# Reshaping a minibinder for a TerB family protein

The target was a TerB family tellurite resistance protein from Crocinitomicaceae, or possibly one domain of it. The site comprised several helical segments and neighboring loops.

Target sequence: MSEVKTDWSKKEFKAYLMMYAANANFFESEGEKDLIHEIVSDKTYKAIHREFDKDNDYQSIQKILHNIDKFGYDKEDLEKLIKDIQELFNADGNVDTLENNMLLALKHLLK

Starting binder, 82 residues: DAEEEFRRFLESARQRLEALAPPAGSRRAARIFEYELFKFEAFLDQLVEERRNGRISPREFERRVRRLARWLREFLRAMERD

Every structure and binding outcome here was predicted, not measured. Each variant was built on the best design so far, the incumbent, and compared with it. Residues belong to the binder unless assigned to the target.

## 1. Leu68Ile

Leu68, in helix 3, grazed target Phe26. Predicted target engagement with Leu68Ile was comparable to that of the starting design, which remained the incumbent. Ile68 and Arg67 both settled against that ring, but contacts were lost elsewhere, perhaps offsetting the gain.

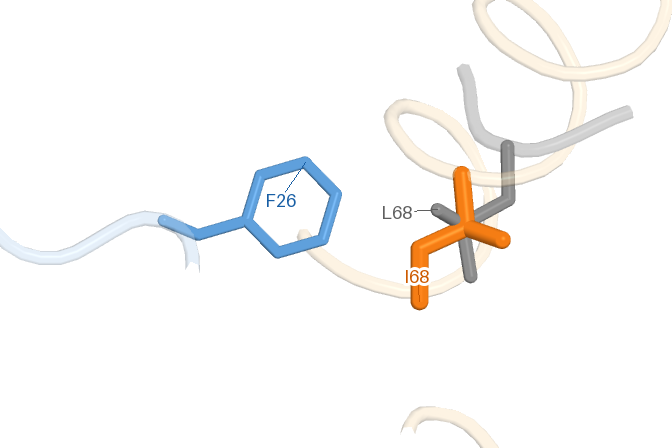
Leu68Ile beside target Phe26, with the old side chain gray, the new one orange and target residues blue. Each close-up shows one of several predicted models, with close polar atoms joined by dashes; the description keeps to bonds found in a majority of the models.

## 2. Glu36Asn/Gln46Glu

In helix 2, Glu36 lay against target Ile61 and the like-charged target Asp57, while Gln46 touched target Leu98. Swapped into the incumbent, the pair impaired predicted binding and was discarded. No reliable pose emerged. Glu46 may have been repelled by target Asp96, although neither substitution was tested alone.

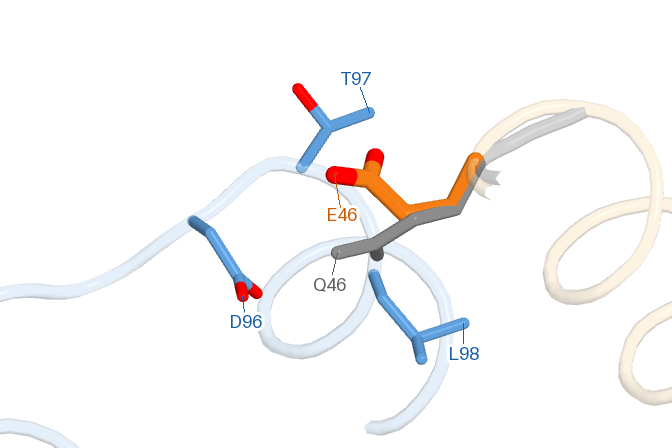
Gln46Glu, overlaid on the earlier pose, near target Asp96, Thr97 and Leu98.

## 3. Arg28Leu

Arg28, in helix 2, touched target Leu65 and formed a salt bridge with target Asp69. The modelled interface after Arg28Leu was plausibly as stable as before, and the incumbent stood. Leucine only brushed target Gln62 and Leu65, suggesting that the salt bridge was dispensable.

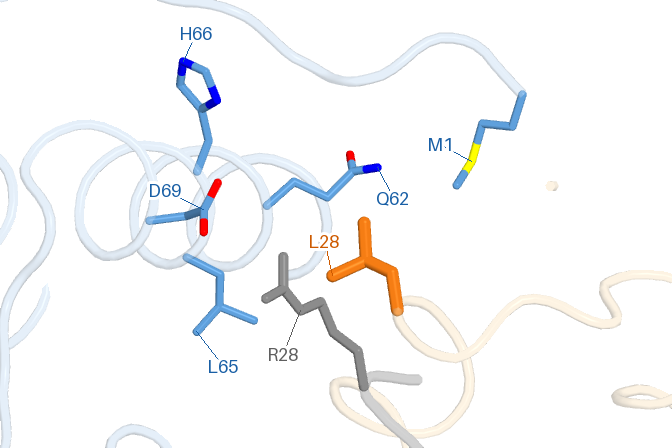
Arg28Leu near target Gln62, Leu65 and Asp69.

## 4. Lys39Gly/Ala78Ile

Lys39, in helix 2, hydrogen-bonded to target Tyr20, formed a salt bridge with target Asp57 and touched target Met102; Ala78, in helix 3, met target Tyr58. Given both substitutions, predicted binding dropped, and neither was kept. The binder could not be placed confidently. Glycine may have cost contacts and helix stability, or isoleucine may have crowded target Tyr58.

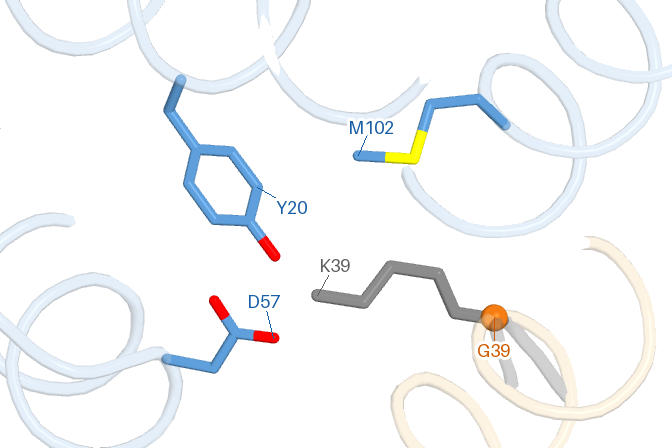
Lys39Gly, overlaid on the earlier pose, near target Tyr20, Asp57 and Met102.

## 5. Ala29Arg

Ala29, in helix 2, had no steady target contact. Calculations indicated that Ala29Arg favored complex formation, and the variant became the incumbent. The longer side chain just reached target Met1 and Tyr58, contacts too faint to explain the gain.

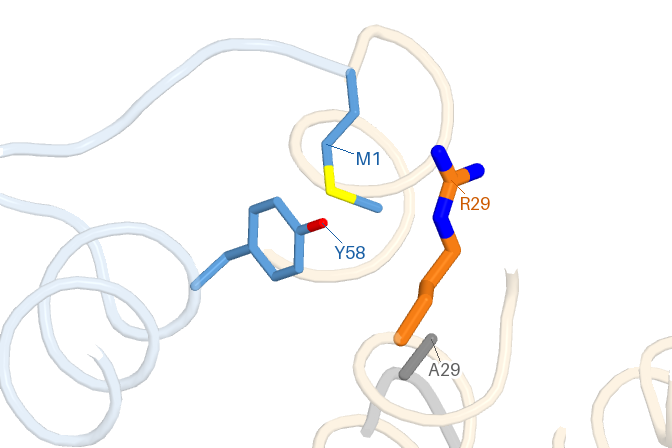
Ala29Arg near target Met1 and Tyr58.

## 6. Lys39Phe/Leu68Met

Lys39 engaged target Tyr20, Asp57 and Met102, while Leu68 rested on target Phe26. With both replaced, predicted engagement roughly matched the incumbent's, so neither substitution was adopted. Phe39 packed against target Ala24 and Met102, and Met68 against target Phe26. Nonpolar packing may have compensated for lysine's polar bonds, as glycine could not.

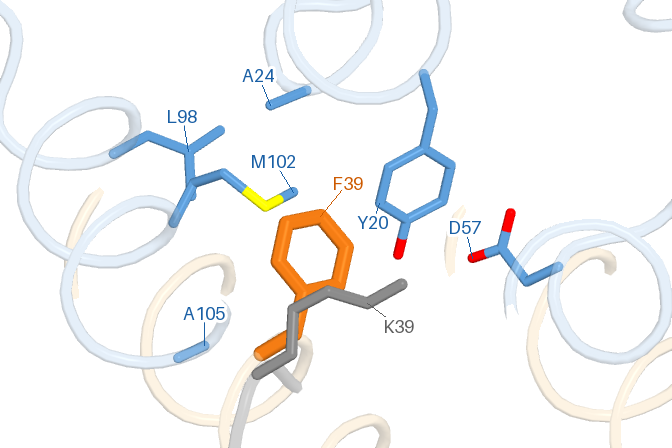
Lys39Phe near target Tyr20, Ala24, Asp57 and Met102.

## 7. Tyr35Glu/Asp82Pro

Tyr35, in helix 2, hydrogen-bonded to target Tyr20 amid target Ile61, Ala105, Leu106 and Leu109. The terminal Asp82 hydrogen-bonded to target Tyr58 and the backbone of target Ser2. Introduced together, the substitutions severely impaired predicted binding and were rejected. No dependable pose remained. A carboxylate probably suited the hydrophobic pocket poorly, and proline lacked aspartate's hydrogen-bonding side chain.

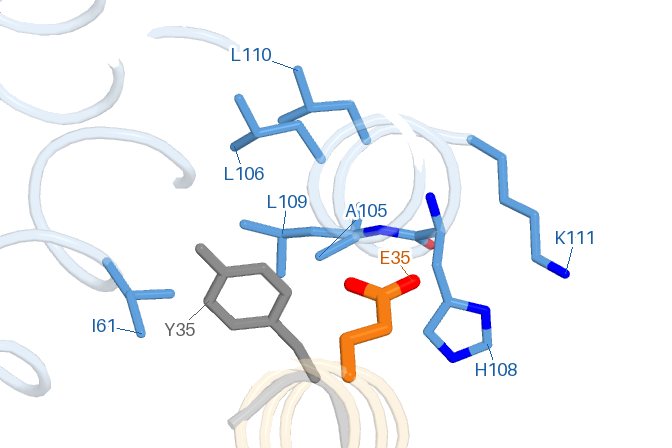
Tyr35Glu, overlaid on the earlier pose, near target Ile61, Ala105, Leu106 and Leu109.

## 8. Phe75Lys

Phe75, in helix 3, lay against target Asp57 and Tyr58. The modelled interface after Phe75Lys was plausibly far less stable, so phenylalanine stayed. The variant's placement was uncertain. Although lysine could in principle pair with target Asp57, aromatic packing apparently mattered more.

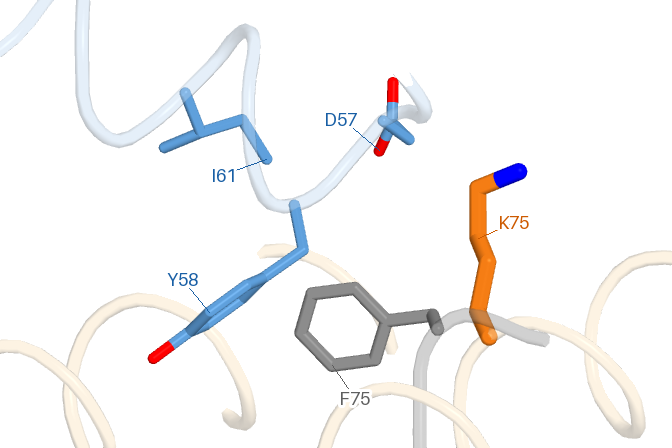
Phe75Lys near target Asp57, Tyr58 and Ile61.

## 9. Tyr35Val/Ala78Phe

Tyr35 occupied the pocket beside target Tyr20, and Ala78 touched target Tyr58. Given this pair, predicted binding fell steeply, and the incumbent stood. No convincing pose was found. Valine was hydrophobic but lacked tyrosine's reach and hydroxyl; added bulk at position 78 could also have been responsible.

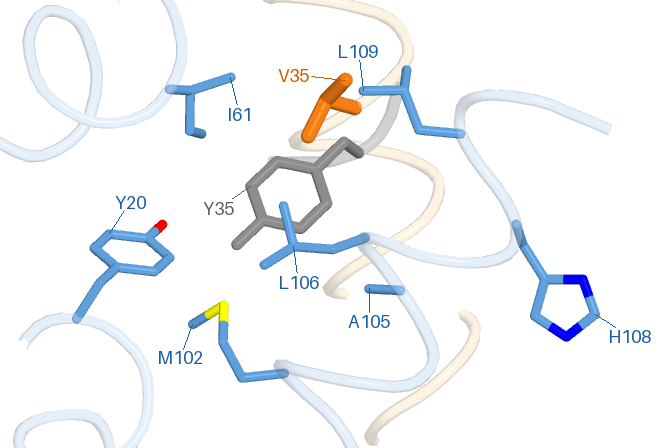
Tyr35Val near target Tyr20, Ile61, Ala105 and Leu109.

## 10. Phe43Gln/Arg67Leu

Phe43, in helix 2, contacted target Ala24 and Leu98; Arg67, in helix 3, contacted target Phe26. Predicted engagement improved with this pair, which was carried forward. Gln43 hydrogen-bonded to the backbone of target Ala24, while Leu67 and Leu47 packed against target Phe26. Either the new bond or the more hydrophobic surroundings of that ring may have outweighed the loss of Lys39's bond to target Tyr20.

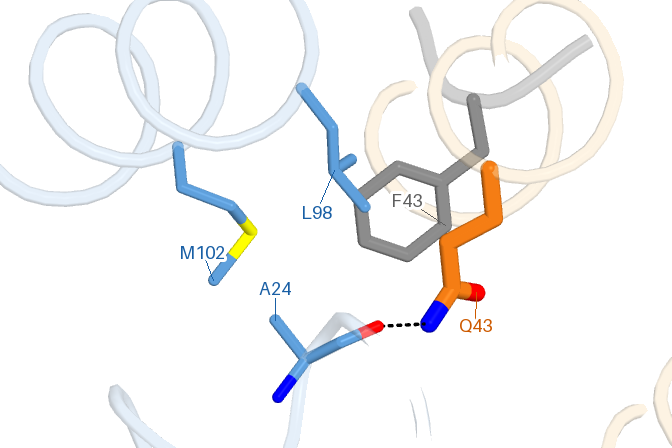
Phe43Gln near target Ala24, Leu98 and Met102.

## 11. Trp71Ile

Trp71, in helix 3, leaned on target Phe26. The computed effect of Trp71Ile was improved target engagement, giving a new incumbent. Ile71 touched target Asp57 instead. The compact, branched side chain perhaps fitted more easily than the indole, although Gln46 lost a hydrogen bond to the target backbone.

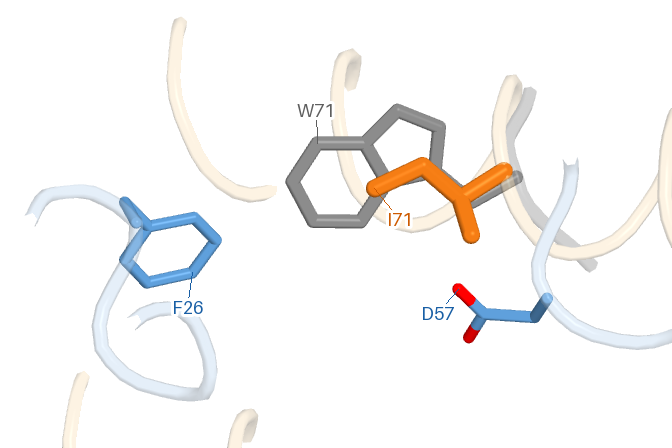
Trp71Ile near target Phe26 and Asp57.

## 12. Ile71Leu/Glu74Tyr

In helix 3, Ile71 touched target Asp57 and Glu74 skimmed target Asn56. Swapped into the incumbent, the pair greatly weakened predicted binding and was discarded. Tyr74 packed against target Asn56, but Leu71 had no steady partner and Phe75 lost target Asp57. Shape at position 71 may have mattered, though tyrosine's contribution could not be separated.

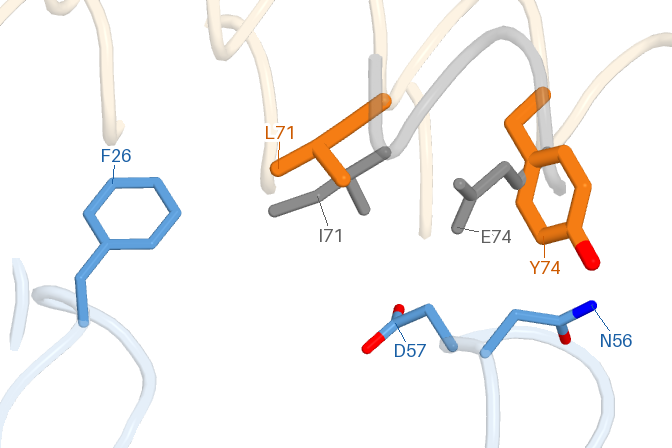
Ile71Leu/Glu74Tyr near target Phe26, Asn56 and Asp57.

## 13. Arg31Met/Gln46Ser

In helix 2, Arg31 hydrogen-bonded to the backbone of target Leu109, and Gln46 touched target Leu98. After both substitutions, the modelled interface was plausibly as stable as before, leaving the incumbent unchanged. Met31 merely grazed target Leu109, while Ser46 still reached target Leu98. Neither original side chain appeared essential.

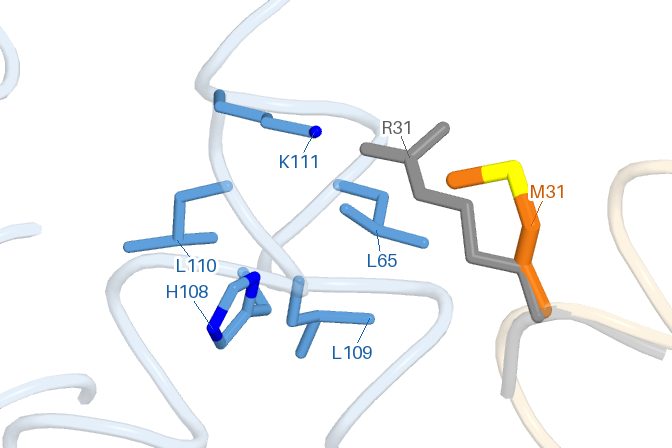
Arg31Met near target Leu65, His108 and Leu109.

## 14. Arg64Lys/Met79Ala

In helix 3, Arg64 met target Phe26 and Met79 met target Tyr58. Given this pair, predicted binding rose, and both substitutions were retained. Lys64 brushed target Phe27, Ala79 still touched target Tyr58, and Arg29 gained a hydrogen bond to that tyrosine. Trimming methionine may have made room for the bond, but no variant isolated this effect.

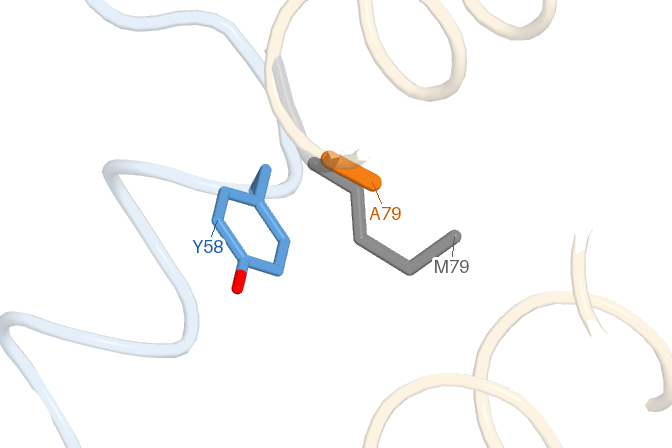
Met79Ala beside target Tyr58.

## 15. Ile71Asn

Ile71 lay against target Asp57. Calculations indicated that Ile71Asn strongly disfavored complex formation, so isoleucine stayed. Asn71 lost that contact and scarcely reached target Phe26, while Tyr35 lost target Met102. A polar amide probably could not reproduce the packing supplied by isoleucine's particular nonpolar shape.

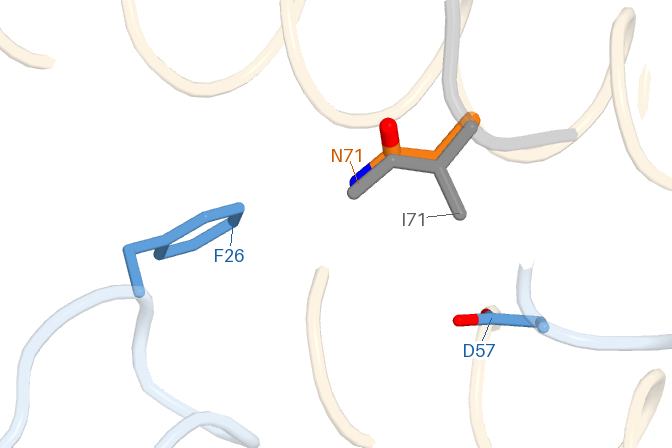
Ile71Asn near target Phe26 and Asp57.

## 16. Leu47Tyr

Leu47, in helix 2, rested on target Phe26. Predicted engagement with Leu47Tyr was greatly reduced relative to the incumbent, which was retained. Without a trustworthy pose the cause remained uncertain, but the larger ring may have overcrowded the space around target Phe26.

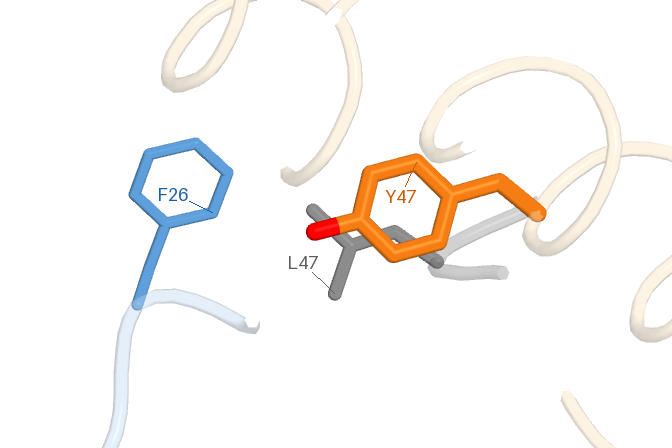
Leu47Tyr beside target Phe26.

## 17. Phe38Leu/Gln46Gly

In helix 2, Phe38 contacted target Asn101 and Ala105, and Gln46 contacted target Leu98. Swapped into the incumbent, the pair boosted predicted binding and was kept. Leu38 met target His108, while Gly46 lightly touched target Thr97, Leu98 and Asn101. Arg31, Ile32 and Glu36 gained packing against target Leu65, Gln62 and Ile61, respectively. Together, the smaller residues may have let the helix settle closer.

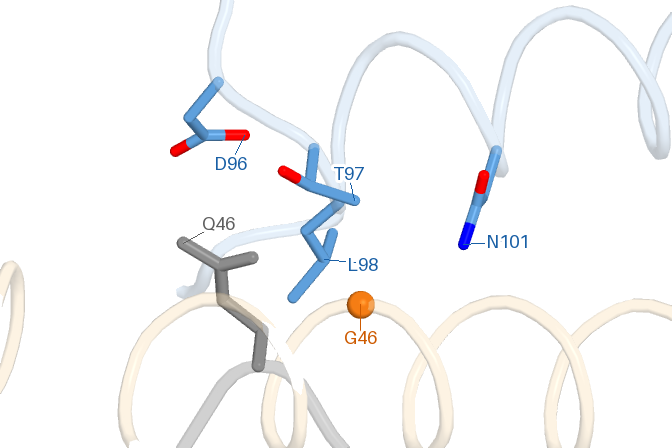
Gln46Gly near target Thr97, Leu98 and Asn101.

## The resulting design

Variant 17 was the best overall, with a confidently modelled interface and far better predicted binding than the start. It carried Ala29Arg/Phe38Leu/Phe43Gln/Gln46Gly/Arg64Lys/Arg67Leu/Trp71Ile/Met79Ala.

Final sequence: DAEEEFRRFLESARQRLEALAPPAGSRRRARIFEYELLKFEAQLDGLVEERRNGRISPREFERKVRLLARILREFLRAAERD

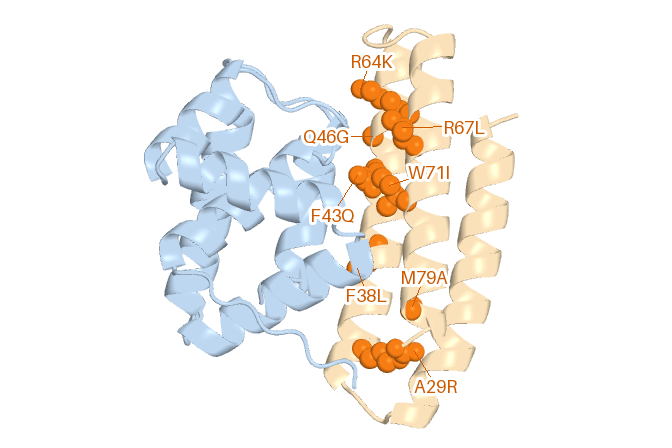
The final complex, with the target pale blue, the binder pale orange and side chains differing from the start as orange spheres.

## What the target wants from a binder

The predictions favored aromatic residues on both contacting helices: Tyr35 in the hydrophobic pocket beside target Tyr20, and Phe75 against target Asp57 and Tyr58. Around target Phe26 they favored aliphatic side chains at positions 47, 67, 68 and especially 71, where isoleucine fared best. Arg29 and Gln43 supplied hydrogen bonds to target Tyr58 and the backbone of target Ala24, while position 39 accepted lysine or phenylalanine. Smaller residues at 38, 46 and 79 accompanied gains, though only in paired substitutions.

The calculations argued most directly against lysine at 75, asparagine at 71 and tyrosine at 47. Less conclusively, paired substitutions cautioned against replacing Tyr35, enlarging Ala78, stripping position 39 of its side chain, placing an acid at 46, or combining Leu71 with Tyr74.